The starting design was a 72-residue minibinder with three helices, set against a GIY-YIG domain-containing protein from Selenomonadaceae. Its second helix formed most of the interface, supported by the third. All structures and outcomes described here are computed predictions, plausible but untested by experiment.

Target sequence: MNYAYLLACADDSLYAGWTNDLRRRLAAHNDGTGSKYTRARRPVKFVYAEAFSTKEEAQKREYEIKKMRRSERLSLVRAGERRADMAALLSHINTEDAEQRRILNDGKESHADGRRVQ

Starting binder sequence: EEEEKEIKLSPEERKKLEKELKKIVKSIYKDEGKGQSKRELRNAIYNIMYLIEKSGLSKKEAVRLFKKVASQ

A model of the two together, with the target as the first chain:
């Protein structure tokens, strides 16, 4: 499946994108390899996702969402929160990503003690 | 320990479940013709199938969740 999505960033901004793999894309954003915009505004989470059978449809929808004002993007987010299927999907993916980041941070804390001084 | 496991549907099982859910969509649109768009209900099918495969959602829970979406 292909998705057009919105992320909520740490500064409360709403980032629009598309992907063929929500799980991998969220991990990339939170790893700092997703985009310059989201790297500076981590952690991020999905707050909206729309499924399409083709890449071209998802990209067109992403373009439409990027033209929206913040108030219009928030309307999509609120409509998505009312859809039980989308709410369940995004909660699962967001919770899974946060758990994986917590596990990685525990490992990095072990290494960070000897790694570098600013 | 986690008791929950990812349920991986074979390509055949996936197609069968998708077909069952699409049949429910056709029934809803035949009777009402209002409410959720066909695209929104198709999206719900894909989201629910993802949850079955990745979060262990049961078929009974999936049908219940889909009916809730269709009534919204």
């Amino acid at each position: 499946m292909n998705y057009a999505y919105l992320l909520a960033c740490a500064d409360d901004s709403l980032y629009a994108g598309w992907t063929n793999d929500l799980r991998r894309r969220l991990a990339a954003h939170n790893d700092g390899t997703g985009s310059k915009y989201t790297r500076a505004r981590r952690p991020v989470k999905f707050v909206y996702a729309e499924a399409f059978s083709t890449k071209e449809e998802a990209q067109k929808r992403e373009y439409e969402i990027k033209k929206m004002r913040r108030s219009e993007r928030l309307s999509l987010v609120r409509a998505g929160e009312r859809r039980a299927d989308m709410a369940a999907l995004l909660s699962h993916i967001n919770t899974e990503d946060a758990e994986q980041r917590r596990i990685l941070n525990d490992g990095k804390e072990s290494h960070a003690d000897g790694r570098r001084v600013q | 320990e986690e008791e929950e496991k990812e349920i991986k549907l074979s390509p055949e099982e996936r197609k069968k479940l998708e077909k069952e859910l699409k049949k429910i969509v056709k029934s809803i649109y035949k009777d009402e013709g209002k409410g959720q768009s066909k695209r929104e209900l198709r999206n719900a099918i894909y989201n629910i199938m993802y949850l079955i495969e990745k979060s262990g959602l049961s078929k009974k829970e999936a049908v219940r969740l889909f009916k809730k979406v269709a009534s919204q």

Along helix 2, binder Arg39 formed a salt bridge with target Glu50, while Asn43 and Asn47 hydrogen-bonded to the target's Ala51 backbone and Asp85, respectively. Farther along, binder Tyr50 and Leu51 covered a largely nonpolar patch comprising target Ala88, Leu89, His92 and Ile93. Helix 3 rested against target Ala84.

## Candidate 1

The first candidate combined Ala44Tyr, Tyr46Val, Asn47Tyr and Leu65Ile. Originally, Ala44 lay against target Asp85, Tyr46 against target Met1 and Leu65 against target Ala84, while Asn47 engaged target Asp85 and Leu89. The variant was predicted to bind far worse, and the starting design remained the parent sequence. No reliable binding arrangement emerged. Tyrosines at 44 and 47 may have crowded target Asp85, but no single mutation could be blamed.

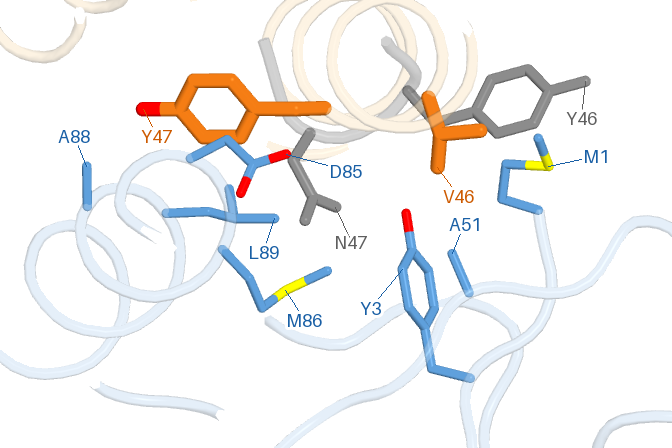
Asn47Tyr and Tyr46Val near target Met1, Asp85 and Leu89, with old side chains in gray, new ones in orange and target residues in blue. Here and below, any dashes link polar atoms that lie close in one sampled model; the description keeps to bonds found in a majority of the models.

## Candidate 2

Tyr50Leu replaced the helix 2 ring that lay on target Leu89 and Ile93. This mutation was predicted to destabilize the complex greatly and was discarded. The binder could no longer be placed with confidence. Leucine is hydrophobic, so the site probably depended on something more specific, such as tyrosine's reach, flat face or hydroxyl.

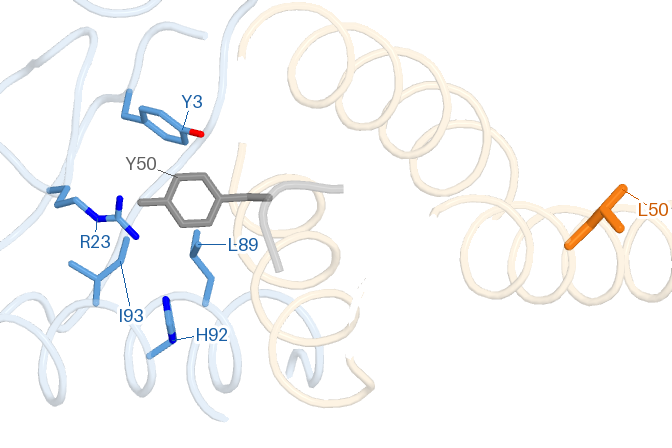
Tyr50Leu laid onto the parent's pose, beside target Leu89, His92 and Ile93.

## Candidate 3

Asn43Gln lengthened the helix 2 amide that touched target Ala51 and hydrogen-bonded to its backbone. The candidate was predicted to bind better and became the parent sequence. Gln43 preserved those interactions and also reached target Arg83. Its extra methylene probably let the amide meet the backbone more comfortably while covering more surface.

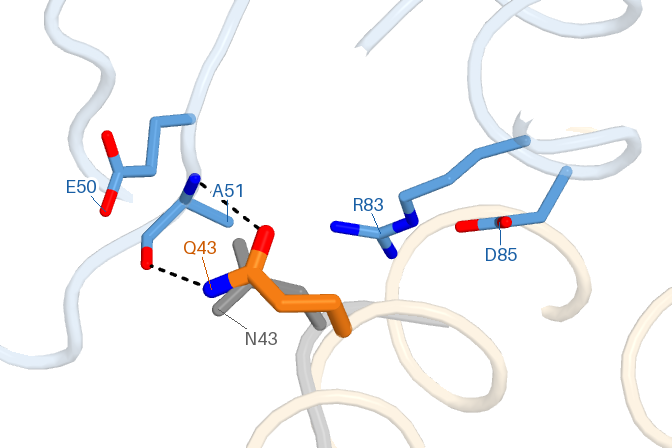
Asn43Gln with target Glu50, Ala51, Arg83 and Asp85.

## Candidate 4

Tyr46Ser, Asn47Thr, Ser55Glu and Leu65Met came together. In the parent, Tyr46 touched target Met1 and Ala51, Asn47 met target Asp85 and Leu89, Ser55 touched target His92, and Leu65 touched target Ala84. Predicted binding was far worse, so the set was dropped.

The binder shifted. Ser46 only grazed target Met1, and Gln43 lost its hold on target Ala51, although Thr47 retained the hydrogen bond to target Asp85. Glu55 gained a salt bridge to target Arg23, and Met65 met target His92. Removing the ring at 46 may have loosened the neighboring backbone contact, outweighing any gains.

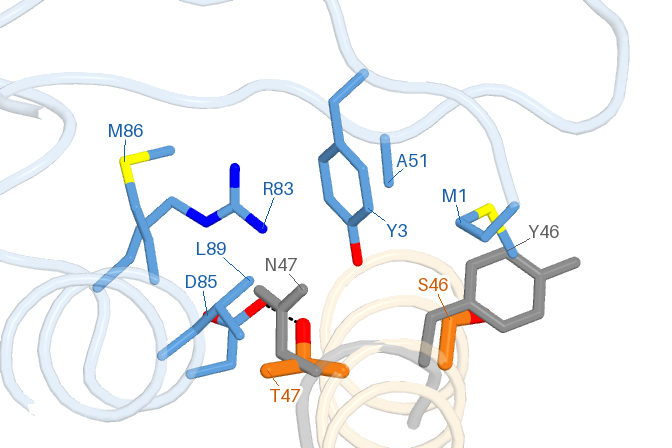
Asn47Thr and Tyr46Ser near target Met1, Ala51, Asp85 and Leu89.

## Candidate 5

Leu51Phe enlarged a helix 2 side chain nestled among target Ala88, Leu89 and His92. A large destabilization of the complex was predicted, and leucine stayed. The variant had no dependable bound position, which suggested that a rigid ring did not fit the space occupied by the smaller, branched leucine.

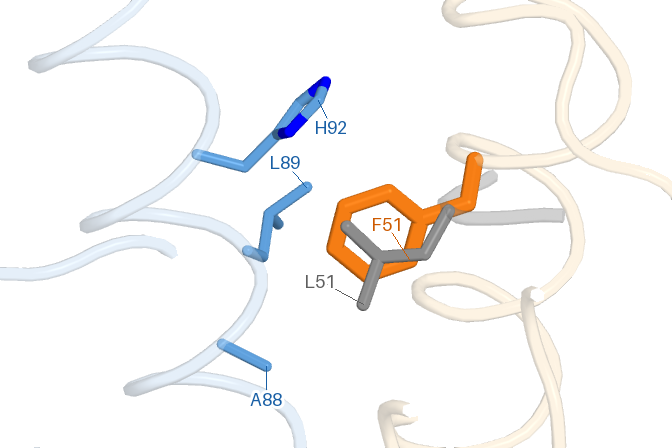
Leu51Phe beside target Ala88, Leu89 and His92.

## Candidate 6

Ser55Glu was next tested alone, at the end of helix 2 where serine touched target His92. It was predicted to stabilize the complex greatly and joined Gln43 in the parent sequence.

Glu55 formed a salt bridge with target Arg23, hydrogen-bonded to target His92 and lay against target Ile93. The binder resettled, gaining hydrogen bonds from Asn47 to target Tyr3 and from Tyr29 to target Asp85, while binder Glu6 gave up a salt bridge to Arg23. Glutamate's length and negative charge probably suited this basic corner of the target. The same mutation had been present in candidate 4, showing how companion mutations can hide a benefit.

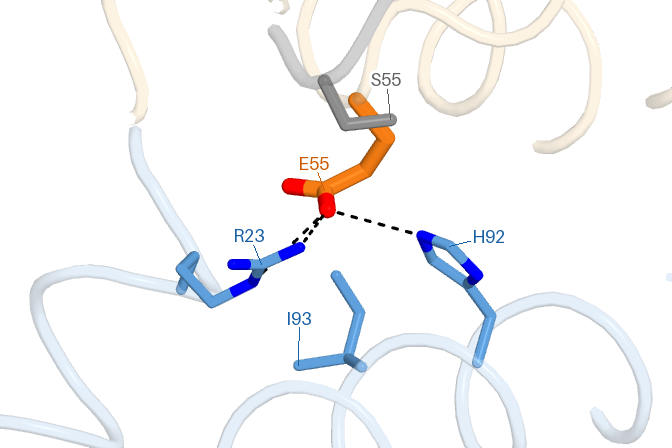
Ser55Glu with target Arg23, His92 and Ile93, the old binder laid onto the new pose.

## Candidate 7

Ser71Ala removed a hydroxyl from a helix 3 position with no persistent target contact. Predicted binding was essentially unchanged, and the parent sequence was kept. Alanine also stayed clear of the target, and its greater preference for helices brought no evident benefit.

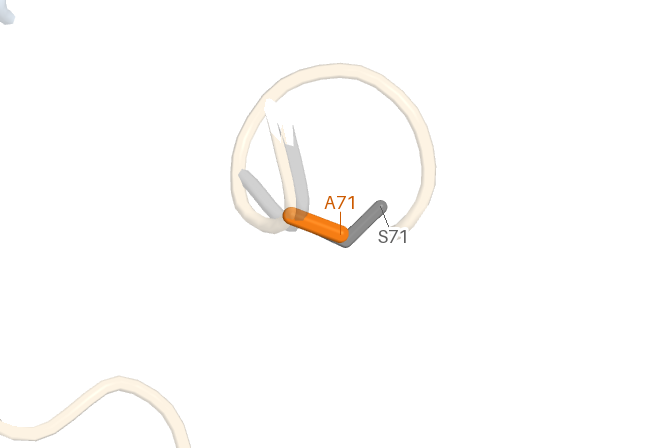
Ser71Ala, with no target residue near enough to draw.

## Candidate 8

This candidate carried Glu1Leu, Tyr29Gln, Glu40Trp and Asn47Phe. Glu1 had no regular partner, Tyr29 in helix 1 contacted target Ala84 and Asp85, and Glu40 contacted target Arg83. Asn47 hydrogen-bonded to target Tyr3 and Asp85. Together the mutations were predicted to destabilize the complex severely, and none was kept. The bound geometry was uncertain. Phenylalanine cannot reproduce asparagine's hydrogen bonds, which made position 47 a plausible but unproven cause.

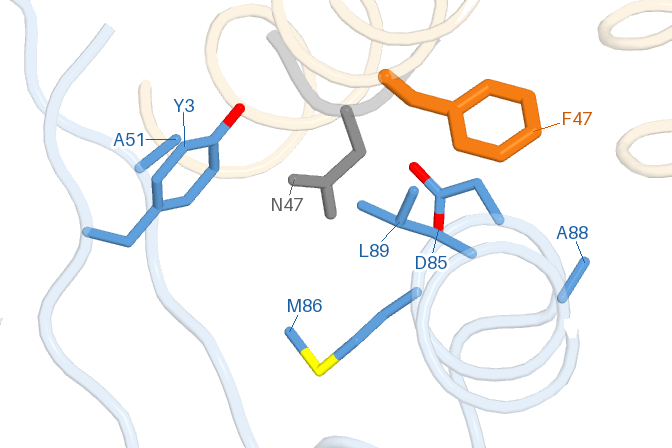
Asn47Phe near target Tyr3, Asp85 and Leu89.

## Candidate 9

Glu1Gln neutralized the binder's first side chain, which had no lasting contact with the target. The complex was predicted to be about as stable as before, so Glu1 remained. Glutamine found no partner either, suggesting that this charge mattered little.

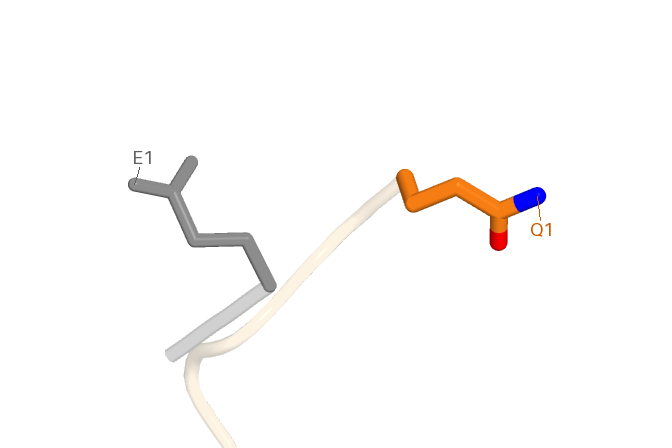
Glu1Gln, with the old binder laid onto the new pose and no target residue nearby.

## Candidate 10

Ala44Val, Asn47Lys, Lys54Tyr and Leu65Met were made together. Ala44 and Asn47 both met target Asp85, Lys54 formed a salt bridge with target Asp21, and Leu65 now touched target Ala88. The candidate was predicted to bind much worse and was set aside. Its contacts could not be assigned reliably. Tyrosine at 54 could not preserve the salt bridge, and larger residues at 44 and 47 may have fitted poorly around target Asp85, despite lysine's complementary charge.

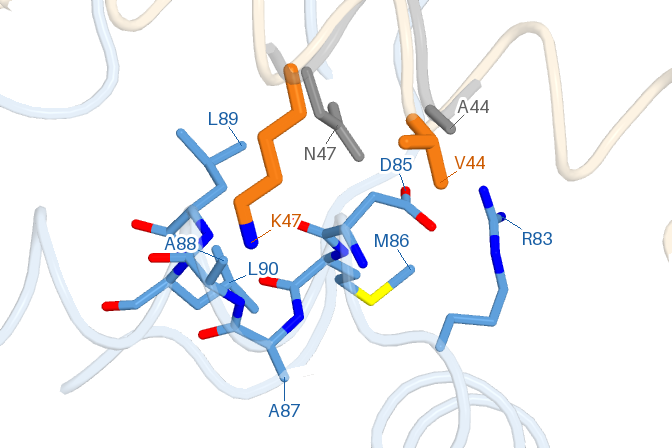
Asn47Lys and Ala44Val laid onto the parent's pose, near target Asp85, Ala88 and Leu89.

## Candidate 11

Phe66Lys put a flexible, charged side chain in helix 3, where a ring had rested on target Ala84 and Asp85. Far worse binding was predicted, and phenylalanine was retained. Lys66 made no sustained contact, even with the acidic Asp85. Binder Tyr29 also lost target Ala84, and Val69 lost target Ala88. The ring probably supplied a broad surface that seated this side of the binder.

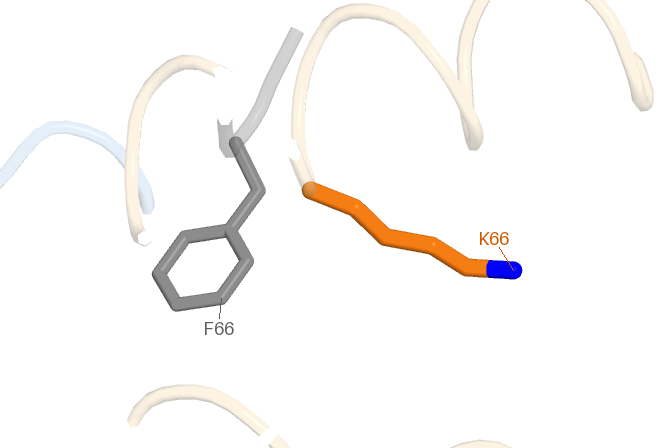
Phe66Lys, with the old binder laid onto the new pose and no target residue close enough to show.

## Candidate 12

Glu2Pro altered the amino-terminal loop at a position without a consistent target contact. It left predicted stability about level and was not adopted. Proline likewise did not engage the target, and the loop apparently tolerated its restricted backbone.

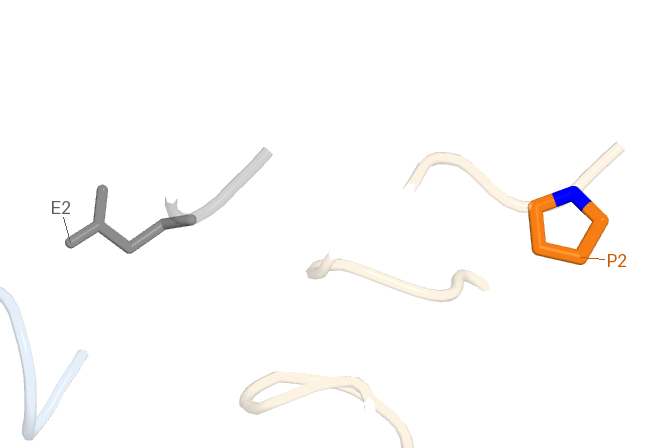
Glu2Pro, with the old binder laid onto the new pose and no target residue in range.

## Candidate 13

Tyr29Phe, Gln43Asn, Glu55Arg and Leu65Ile were combined. Tyr29 had hydrogen-bonded to target Asp85 and Gln43 to the target Ala51 backbone. Glu55 had paired with target Arg23, and Leu65 had touched target Ala88. The combination was predicted to destabilize the complex strongly, leaving the parent sequence in place.

Phe29 disengaged, whereas Asn43 kept the backbone bond and Ile65 still touched target Ala88. Arg55 formed a salt bridge with target Glu96 but brought positive charge close to target Arg23. That repulsion and the reversal of Asn43Gln may both have contributed.

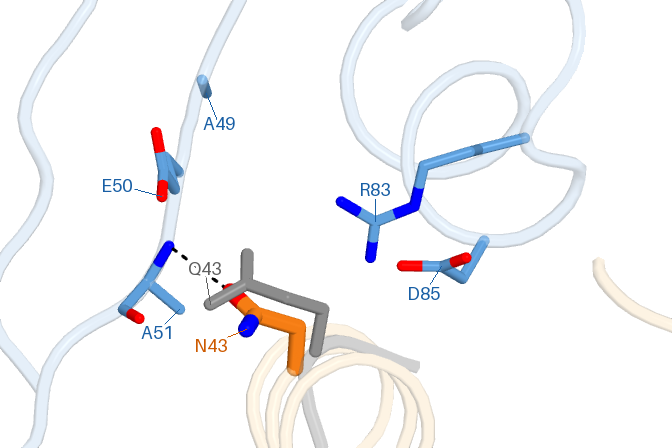
Gln43Asn with target Glu50, Ala51 and Arg83.

## Candidate 14

Glu1Asp shortened the unengaged first residue while preserving its charge. The candidate was predicted to bind about as well as the parent sequence, which was retained. Aspartate made no stable contact, again suggesting that this position lay outside the interface.

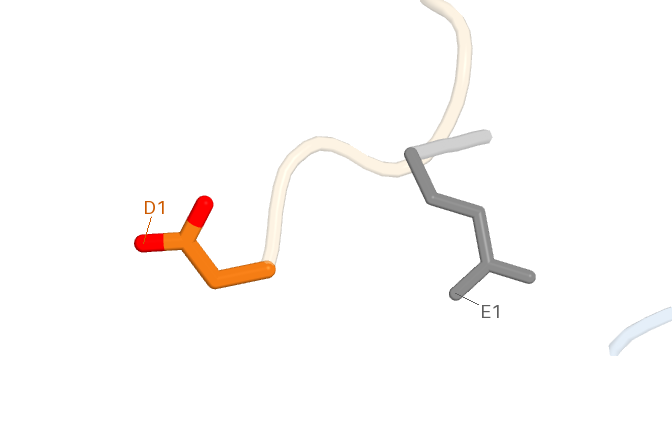
Glu1Asp, with the old binder laid onto the new pose and no target residue close by.

## Candidate 15

This set comprised Tyr29Leu, Gln43Met, Leu51Tyr and Leu57Val. Tyr29 and Gln43 had hydrogen-bonded to target Asp85 and Ala51, respectively. Leu51 lay against target Leu89 and His92, and loop residue Leu57 brushed that histidine. The prediction was for much worse binding, and the set was rejected. No trustworthy placement was found. Methionine lacks glutamine's hydrogen-bonding amide, and tyrosine at 51 may have caused the crowding suspected for phenylalanine, though these effects were not separated.

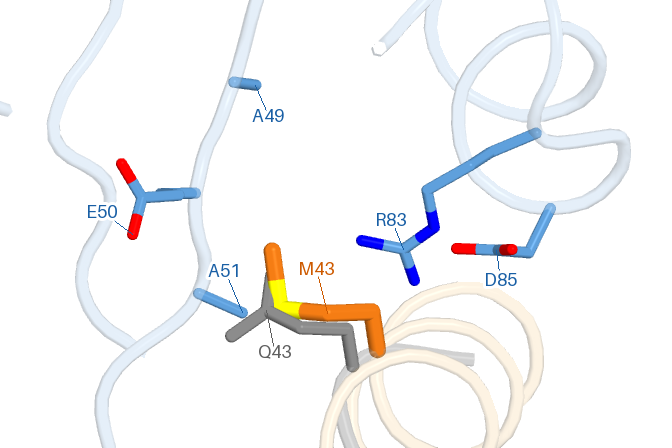
Gln43Met laid onto the parent's pose, near target Glu50, Ala51 and Arg83.

## Candidate 16

Gln36Tyr, Tyr46Phe, Ile48Leu and Val69Ala came together. Neither Gln36, in a loop, nor Ile48, in helix 2, regularly touched the target. Tyr46 lay on target Met1 and Ala51, and Val69 on target Ala84 and Ala88. The set was predicted to stabilize the complex, and all four mutations entered the parent sequence.

Phe46 kept the same partners, suggesting that the hydroxyl was dispensable. Ala69 retained target Ala84, while Tyr36 and Leu48 remained unengaged. Binder Tyr29 lost its contacts with target Ala84 and Asp85. The contacts did not explain the gain, and no individual mutation could be credited.

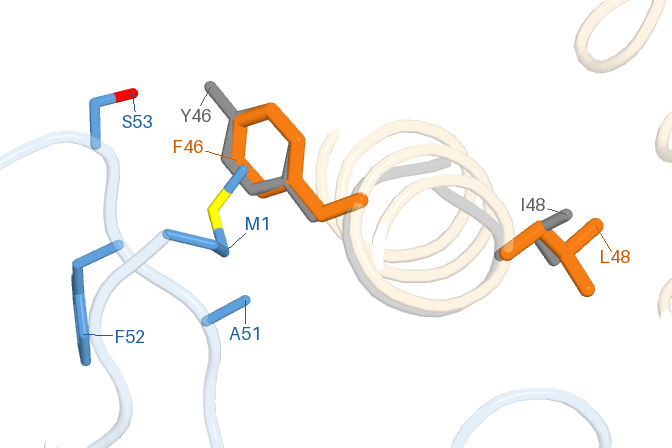
Tyr46Phe and Ile48Leu with target Met1, Ala51, Phe52 and Ser53.

## Candidate 17

Lys54His replaced the helix 2 lysine that formed a salt bridge with target Asp21. Little change in binding was predicted, and lysine stayed. His54 only skimmed target Asn20, so the lost salt bridge had probably contributed little, as is common for ion pairs exposed to water.

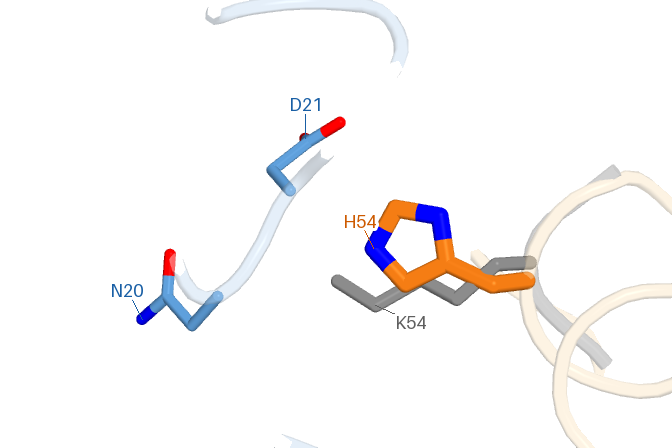
Lys54His beside target Asn20 and Asp21.

## The resulting design

The best design was candidate 16, which was predicted to bind far better than the start and had a confidently modelled interface. It carried Gln36Tyr, Asn43Gln, Tyr46Phe, Ile48Leu, Ser55Glu and Val69Ala.

Final binder sequence: EEEEKEIKLSPEERKKLEKELKKIVKSIYKDEGKGYSKRELRQAIFNLMYLIEKEGLSKKEAVRLFKKAASQ

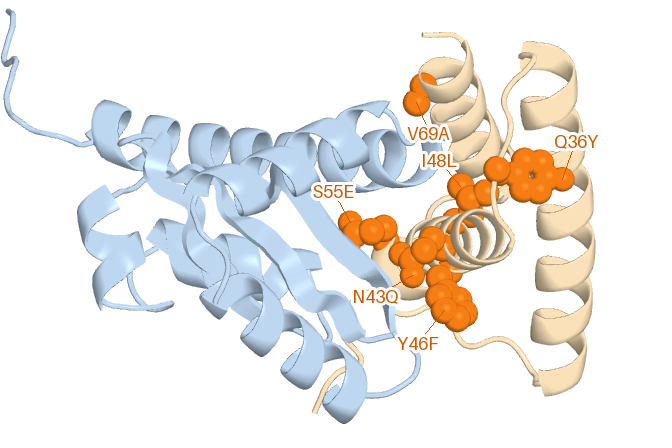
The final complex, with the target in pale blue, the binder in pale orange and side chains that differ from the start as orange spheres.

Against this target, the predictions favored well-placed polar groups along binder helix 2. These were glutamine at 43 for the target Ala51 backbone, a compact amide at 47 for target Tyr3 and Asp85, and glutamate at 55 for target Arg23 and His92. Single mutations supported the choices at 43 and 55, whereas 47 was changed only in combinations.

Around these groups, the predictions favored nonpolar surfaces of particular shapes: tyrosine at 50 against target Tyr3, Leu22 and Leu89, leucine at 51 against target Leu89 and His92, and phenylalanine at 66 against target Ala84 and Asp85. Less direct evidence supported a small residue at 44 and an aromatic ring at 46. The single mutations at 1, 2, 54 and 71 made little difference. The clearest changes to avoid were leucine at 50, an aromatic ring at 51 and lysine at 66, with bulky residues at 44 or 47 and positive charge at 55 also suspect.